The site on the transcription elongation factor GreA poses a mixed chemical problem. Hydrophobic side chains from a short helix, several strands and a loop lie beside an acidic turn, so a binder has to cover a greasy surface without leaving the neighboring carboxylates short of partners or water.

Target sequence: MIDVTKMPNNGRVIFGATVTVLNLDSDEEQTYRIVGDDEADFKQNLISVNSPIARGLIGKEEDDVVVIKTPGGEVEFEVIKVEYL

Starting nanobody (VHH): EVQLQASGGGFVQPGGSLRLSCAASGSTFSIYGIGWFRQAPGKEREFVSAITNGRRVVSYYADSVKGRFTISRDNSKNTVYLQMNSLRAEDTATYYCAPYAPWLDDGRPLYWGQGTQVTVSS

A model of the two together, with the target as the first chain:
């Protein structure tokens, strides 16, 4: 549906983007690609566009912070890098 | 393939203590945080505690267990522990451990192995 490799990268998180985030609690970086529900594969870092973090990330840019409510409290992620691969 | 084995349950009097263990295999331990969940008969499974995987280790607790339970991990043994002190009857449940990344999932269970039974009764 969307082929992000044919779009100019303006640093905005969109469907199909590959996003590196920093978990501000644990100081751990994680990289995910945002995909559809049918394509999600946790082991390959392919996350559903409907996941809590992806919903927060869509439309964000590098250096933005997203806040995700979890059972253990709120967790903040900083957008480190956005790539269209 | 997440392979997590919960153990250490038992019978204990109110006010007593138990330590649960969650043994993880392989790369599963190094990729994810680990959470403890519990389910009493007829009730929904609920979050108890979690510990992160990262350079900074952070622990989370449900309000109902704060101050009584302590989560920890020993990376040399690929094991997460839940020390449960000052146990109460309402802590009676089957306890499960699972990968903890709720920001990736809307609360659907990924894989729940066999739990370990904790029974607190006088």
């Amino acid at each position: 549906m969307i082929d992000v490799t044919k779009m100019p990268n303006n640093g905005r998180v969109i469907f199909g983007a590959t996003v590196t985030v920093l978990n501000l609690d644990s100081d751990e970086e994680q990289t995910y690609r945002i995909v559809g529900d049918d394509e999600a594969d946790f082991k390959q870092n392919l996350i559903s566009v409907n996941s809590p973090i992806a919903r927060g990330l869509i439309g964000k840019e590098e250096d933005d912070v997203v806040v995700i409510k979890t059972p253990g409290g709120e967790v903040e992620f900083e957008v480190i890098k956005v790539e269209y691969l | 393939e997440v392979q997590l084995q919960a153990s250490g349950g038992g019978f204990v009097q109110p006010g007593g203590s138990l330590r649960l263990s969650c043994a993880a295999s392989g790369s599963t331990f190094s990729i994810y945080g680990i959470g403890w969940f519990r389910q009493a008969p007829g009730k929904e499974r609920e979050f108890v505690s979690a510990i992160t995987n990262g350079r900074r280790v952070v622990s989370y607790y449900a309000d109902s267990v704060k101050g009584r339970f302590t989560i920890s991990r020993d990376n040399s043994k690929n094991t997460v522990y839940l020390q449960m002190n000052s146990l109460r009857a309402e802590d009676t449940a089957t306890y499960y451990c699972a990968p903890y990344a709720p920001w990736l999932d809307d609360g659907r269970p990924l894989y729940w192995g066999q739990g370990t039974q904790v029974t607190v009764s006088s």

Residues are numbered sequentially along each chain, not by an antibody scheme. All structures and binding changes described here came from computer prediction, and none was measured at the bench.

At the start, the nanobody's CDR2 faced the target's D25, S26 and D27, while CDR3 reached across target F42, I53, T70 and F77. Each step changed the incumbent, the best design up to that point, and was compared with it.

## Step 1: P102R

P102R ranked far worse. The CDR3 proline had rested against target T70 and P71, and with arginine the model could no longer place the nanobody reliably. A long, charged side chain probably suited this spot poorly, and losing proline may also have loosened the loop.

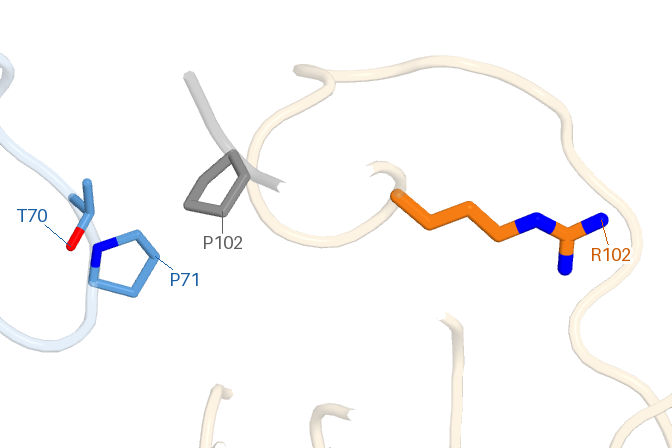
P102R laid onto the earlier pose near target T70 and P71, with the old side chain in gray, the new one in orange and target residues in blue. These views use one predicted model apiece and draw its polar contacts as dashes; a bond that most other predictions lack is treated as absent in the text.

## Step 2: R56Q/Y100F/P102R

With R56Q/Y100F/P102R, the design was much less likely to bind, by the model, and its position was uncertain. In CDR2, R56 had hydrogen-bonded to the backbone of target L24, D25 and S26; in CDR3, Y100 had bonded to target T70 and G72. Since P102R had already been damaging alone, little could be learned about the other changes.

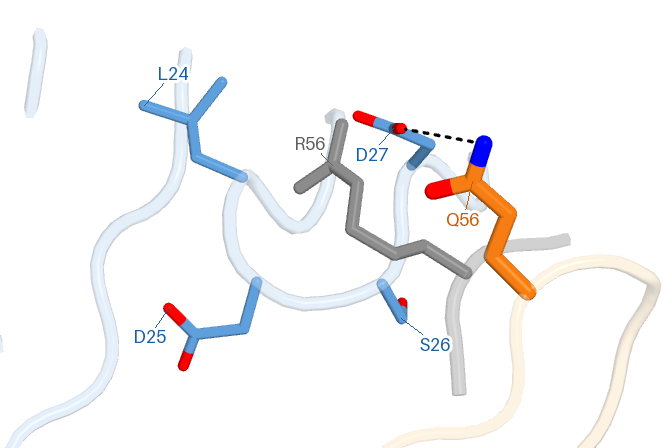
R56Q beside target L24, D25, S26 and D27.

## Step 3: W103Y

W103Y was computed to be strongly unfavorable. The CDR3 tryptophan had packed against target I53, I68 and F77 while pairing its backbone with that of I53. Tyrosine yielded no dependable complex, suggesting that its smaller, hydroxyl-tipped ring could not cover this hydrophobic patch as the indole did.

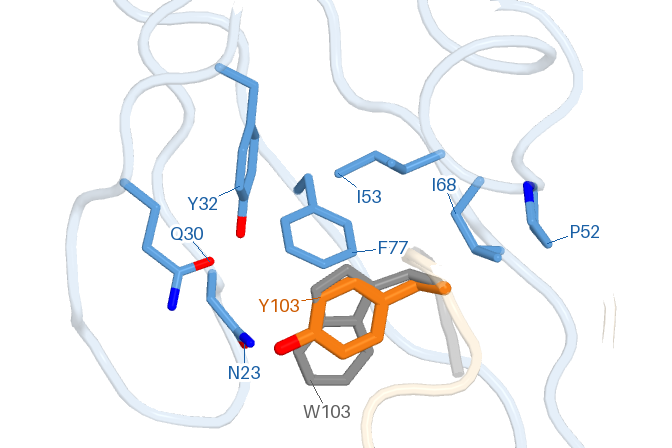
W103Y among target residues including I53, I68 and F77.

## Step 4: Y32W/Y100F/L104I

Y32W/Y100F/L104I ranked far below the incumbent, with no settled binding mode. The binder's Y32, in CDR1, had leaned on target F42, and L104, in CDR3, on target Y32 and F42. The changes enlarged one ring, removed the hydroxyl at position 100 and moved a branch point, and their effects could not be separated.

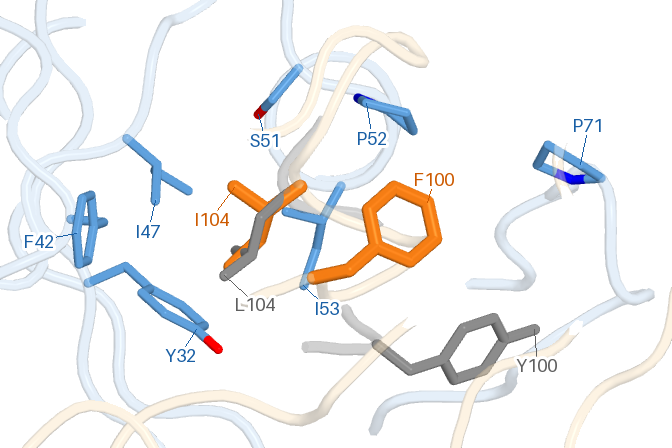
L104I and Y100F with target Y32, F42, I47 and P71.

## Step 5: R55Y

R55Y was predicted to bind more weakly. This CDR2 arginine had formed a salt bridge with target D27 and a backbone hydrogen bond with S26. Tyrosine instead lay against target E28 and bonded to it through the backbone. Binder R56 took over the D27 salt bridge but gave up its bonds to target L24 and D25, an exchange that apparently did not repay the loss. The starting design remained the incumbent.

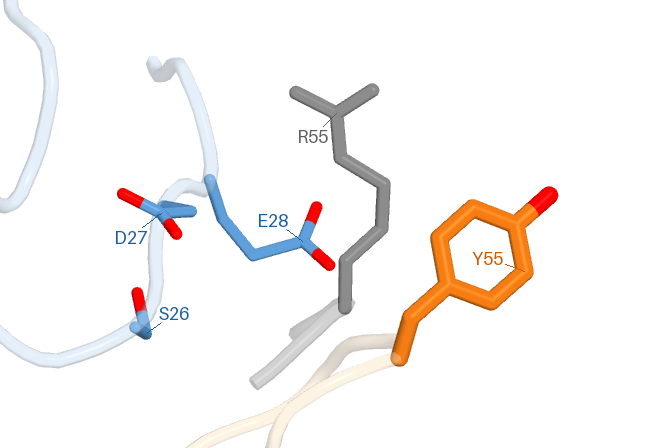
R55Y next to target S26, D27 and E28.

## Step 6: R55Y/L104I/L110A

R55Y/L104I/L110A ranked better and became the incumbent. In CDR3, I104 kept leucine's contacts with target Y32 and F42 and added I47, while A110 gave up its hold on F42. Y55 had no consistent partner. Nearby, binder D106 came to rest on target P52, and W103 reached V75.

Because R55Y alone had been unfavorable, the gain presumably depended on one or both CDR3 changes. A better fit of the β-branched isoleucine was plausible, though it was not tested alone.

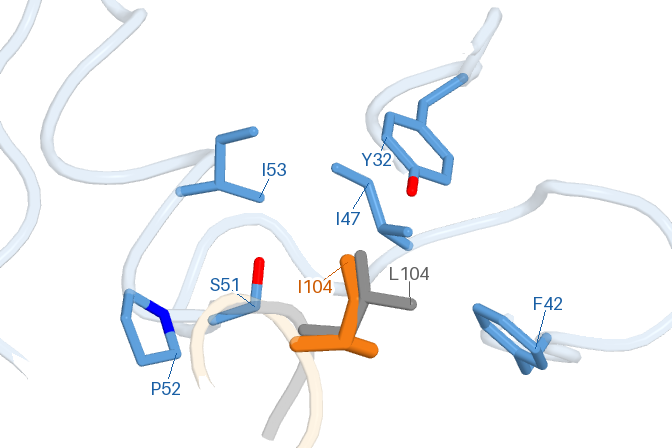
L104I with target Y32, F42, I47 and the segment from S51 to I53.

## Step 7: R56K/W103N/I104L

The model rated R56K/W103N/I104L much less likely to bind and could not dock it convincingly. R56 had supplied the salt bridge to target D27, and I104 the packing on I47. W103 had covered target I53, V75 and F77 and hydrogen-bonded to target Y32. Given step 3, the small, polar asparagine was the leading suspect, although it did not come alone.

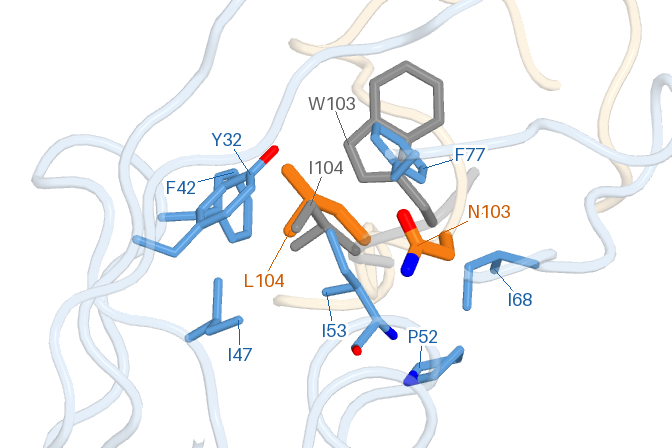
W103N and I104L near target Y32, F42, I47, I53 and F77.

## Step 8: A101V

A101V was predicted to bind more tightly and was carried forward. Alanine at this CDR3 position had made no lasting contact, whereas valine reached target F42. Binder I31 also gained packing against target K43. The added methyl groups probably buried more of the phenyl ring without introducing a polar group that needed a partner.

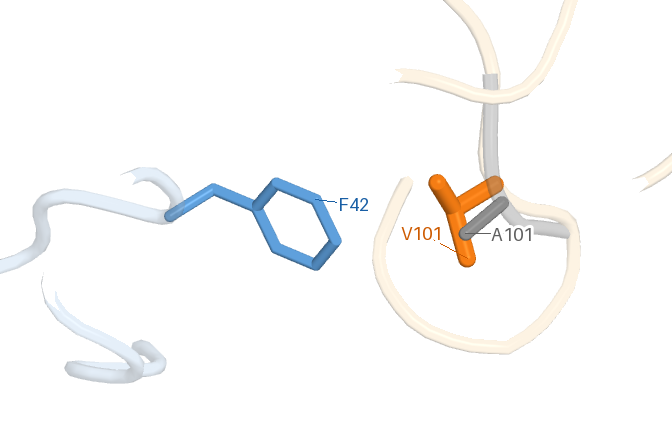
A101V beside target F42.

## Step 9: Y55R/V101A/I104L

Restoring the starting residues with Y55R/V101A/I104L was computed to be very unfavorable. Neither A101 nor L104 packed on target F42, and binder I31 lost it too. R55 only grazed target E28 and did not recover its salt bridge, while the bonds from binder R56 to E28 and from framework Y60 to target D25 disappeared. Uncovering F42 likely contributed, but the acidic turn lost partners as well.

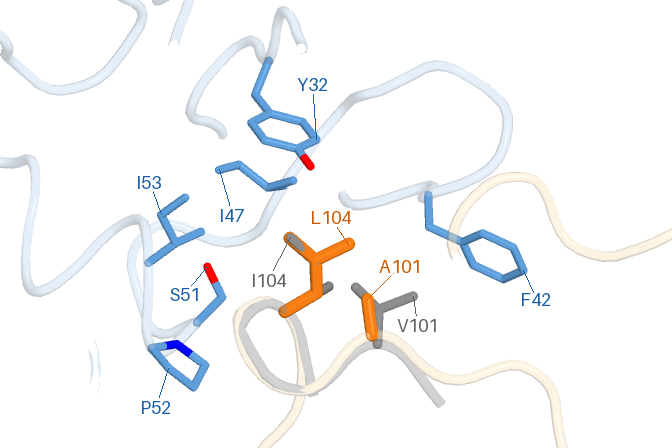
I104L and V101A with target Y32, F42 and I47.

## Step 10: G54Y/V58D/W103Q

G54Y/V58D/W103Q fell far down the ranking, and no credible arrangement emerged. In CDR2, G54 had only brushed target E28, and V58 had packed on D25 and S26. Tyrosine added bulk, aspartate put negative charge beside an acidic turn, and glutamine removed the indole from the hydrophobic patch. Any of these might have been responsible.

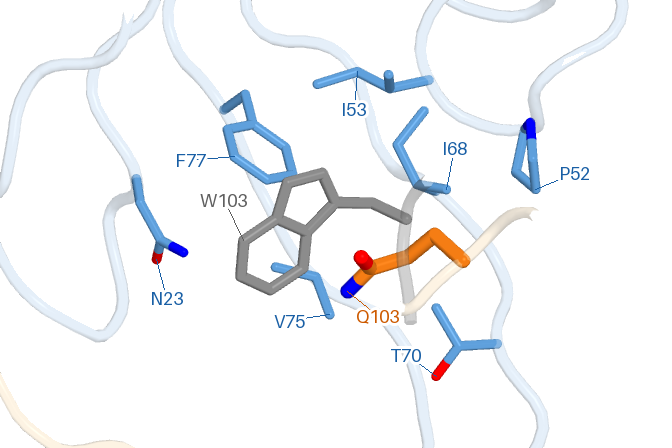
W103Q laid onto the earlier pose, near target I53, V75 and F77.

## Step 11: R56K

R56K left predicted binding essentially unchanged, and the incumbent stayed. Lysine preserved the salt bridge to target D27, the packing on S26 and the backbone hydrogen bond to E28, losing only the packing on E28. In this setting, a flexible, positively charged side chain seemed sufficient, whether it ended in a guanidinium or an amine.

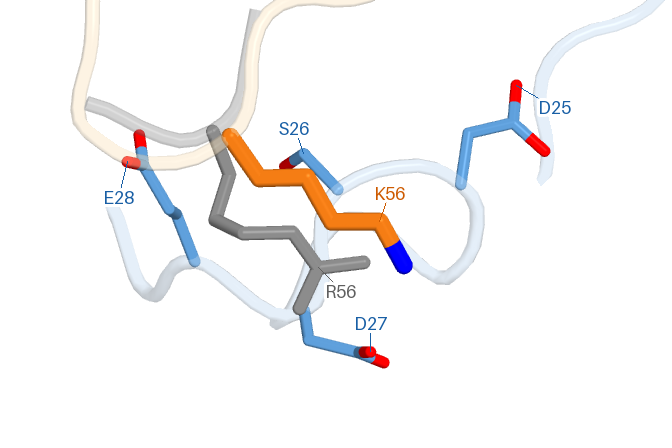
R56K alongside target D25, S26, D27 and E28.

## Step 12: R56K/W103F/I104L

R56K/W103F/I104L was predicted to bind much more weakly. F103 retained the backbone pairing with target I53 and the packing on I53 and F77, but lost V75 and the hydrogen bond to target Y32. L104 also lost target Y32, and K56 kept its salt bridge but not its bond to E28. As lysine alone had been neutral, the cost probably lay in CDR3, where even an aromatic replacement reproduced only part of tryptophan's footprint.

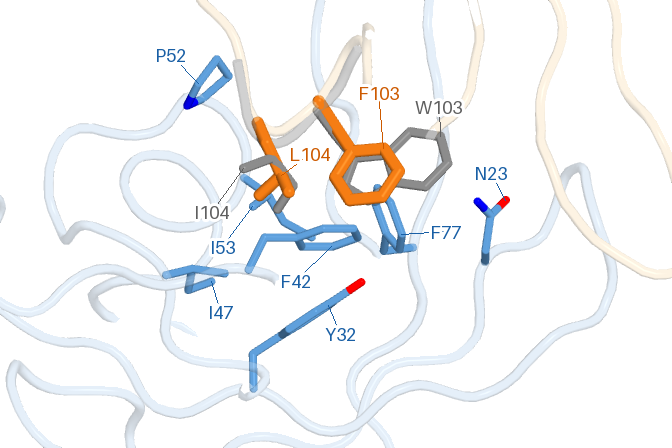
W103F and I104L among target Y32, F42, I47, I53 and F77.

## Step 13: I31Q

I31Q ranked about level with the incumbent and was not adopted. The CDR1 isoleucine had packed on target F42 and K43, whereas glutamine scarcely reached F42. Binder V101 and I104 lost their F42 contacts as well. The contacts did not explain why this cost so little, and they cautioned against treating F42 coverage as decisive by itself.

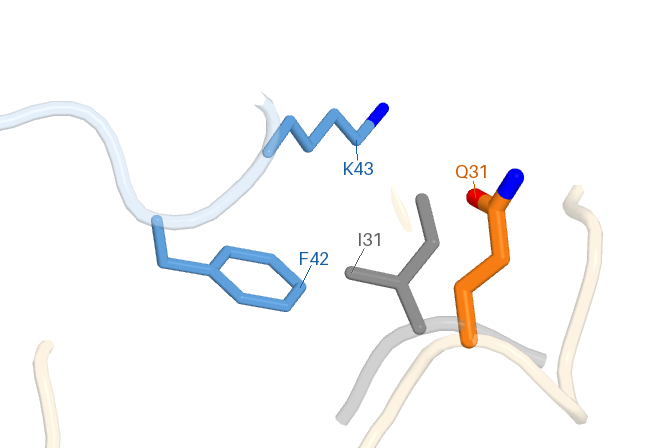
I31Q near target F42 and K43.

## Step 14: S30N

S30N made the design more likely to bind, by the model, and gave a new incumbent. Neither serine nor asparagine at this CDR1 position held a steady contact with the target. The binder's Y32 gained a hydrogen bond to target E28, while I31 released F42 and K43 and R56 lost its backbone bond to E28. An indirect adjustment of CDR1 was possible, but the contacts offered no firm explanation.

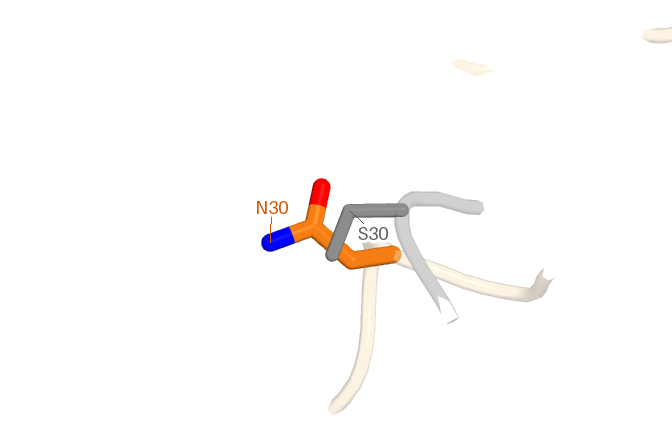
S30N, with no target residue close enough to be drawn.

## Step 15: T28I/Y55R/V101L

T28I/Y55R/V101L was computed to be unfavorable. Position 28, in CDR1, stayed clear of the target, and L101 packed on target F42 as valine had. R55 replaced tyrosine's packing on target E28 with a backbone hydrogen bond, and R56 regained its own, but the binder's Y32 lost its bond to E28. That loss may have mattered, although no single change could be blamed.

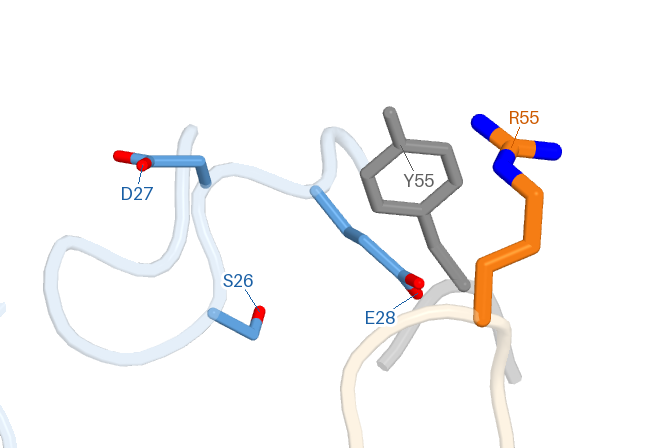
Y55R beside target S26, D27 and E28.

## Step 16: Y32N/G54K/W103M

Y32N/G54K/W103M ranked much worse, leaving the nanobody's placement unresolved. The binder's Y32 had hydrogen-bonded to target E28 and Q30 while packing on F42, a span probably beyond asparagine. Lysine added a long chain where glycine had just skimmed E28, and methionine offered grease without tryptophan's flat, rigid ring. Their separate costs remained unknown.

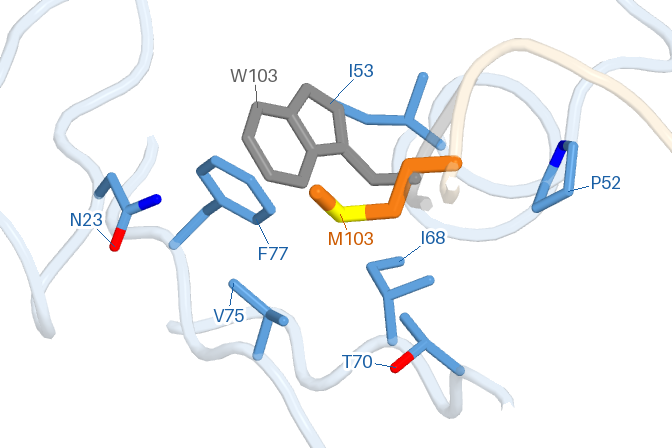
W103M near target I53, I68, V75 and F77.

## Step 17: W103L

With W103L, predicted binding was far weaker, and the model found no trustworthy pose to replace the one in which tryptophan met target Y32, I53, V75 and F77. Hydrophobicity alone was evidently not enough. Every replacement tried here was smaller than tryptophan, consistent with a patch that needed the indole's full breadth.

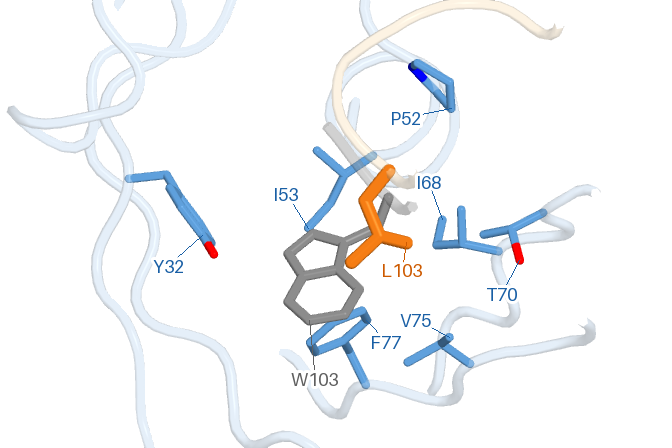
W103L with target Y32, I53, V75 and F77.

## What the target wants

The best design was the incumbent from step 14, carrying S30N/R55Y/A101V/L104I/L110A. It ranked far better than the start, and its interface was predicted with confidence.

Final sequence: EVQLQASGGGFVQPGGSLRLSCAASGSTFNIYGIGWFRQAPGKEREFVSAITNGYRVVSYYADSVKGRFTISRDNSKNTVYLQMNSLRAEDTATYYCAPYVPWIDDGRPAYWGQGTQVTVSS

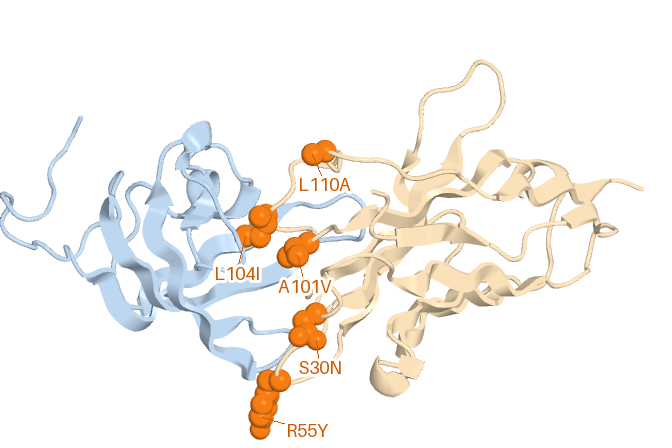
The final complex, with the target in pale blue, the binder in pale orange and the side chains that differ from the start as orange spheres.

Above all, the predictions favored tryptophan at binder position 103, spread over target I53, V75 and F77 and hydrogen-bonded to target Y32 and the I53 backbone. Around it they favored proline at 102 against target T70, valine at 101 against F42 and, less directly, isoleucine at 104 against target Y32, F42 and I47. Binder D106 completed this region by packing on target P52 and forming a salt bridge with the target's R55.

Along the polar edge, the preferred design used the binder's Y32 to reach target E28 and Q30, Y55 to pack on E28, and R56 and V58 to cover the turn at S26. Framework Y60 bonded to target D25, and framework F47 rested on P71 and G72. Lysine was tolerated at 56 and glutamine at 31, and asparagine at 30 helped without touching the target.

The clearest things to avoid, by the model, were a smaller residue at 103 and arginine at 102. Tyrosine at 55 was unfavorable alone and appeared in better designs only alongside the CDR3 changes, so it should not be copied without them.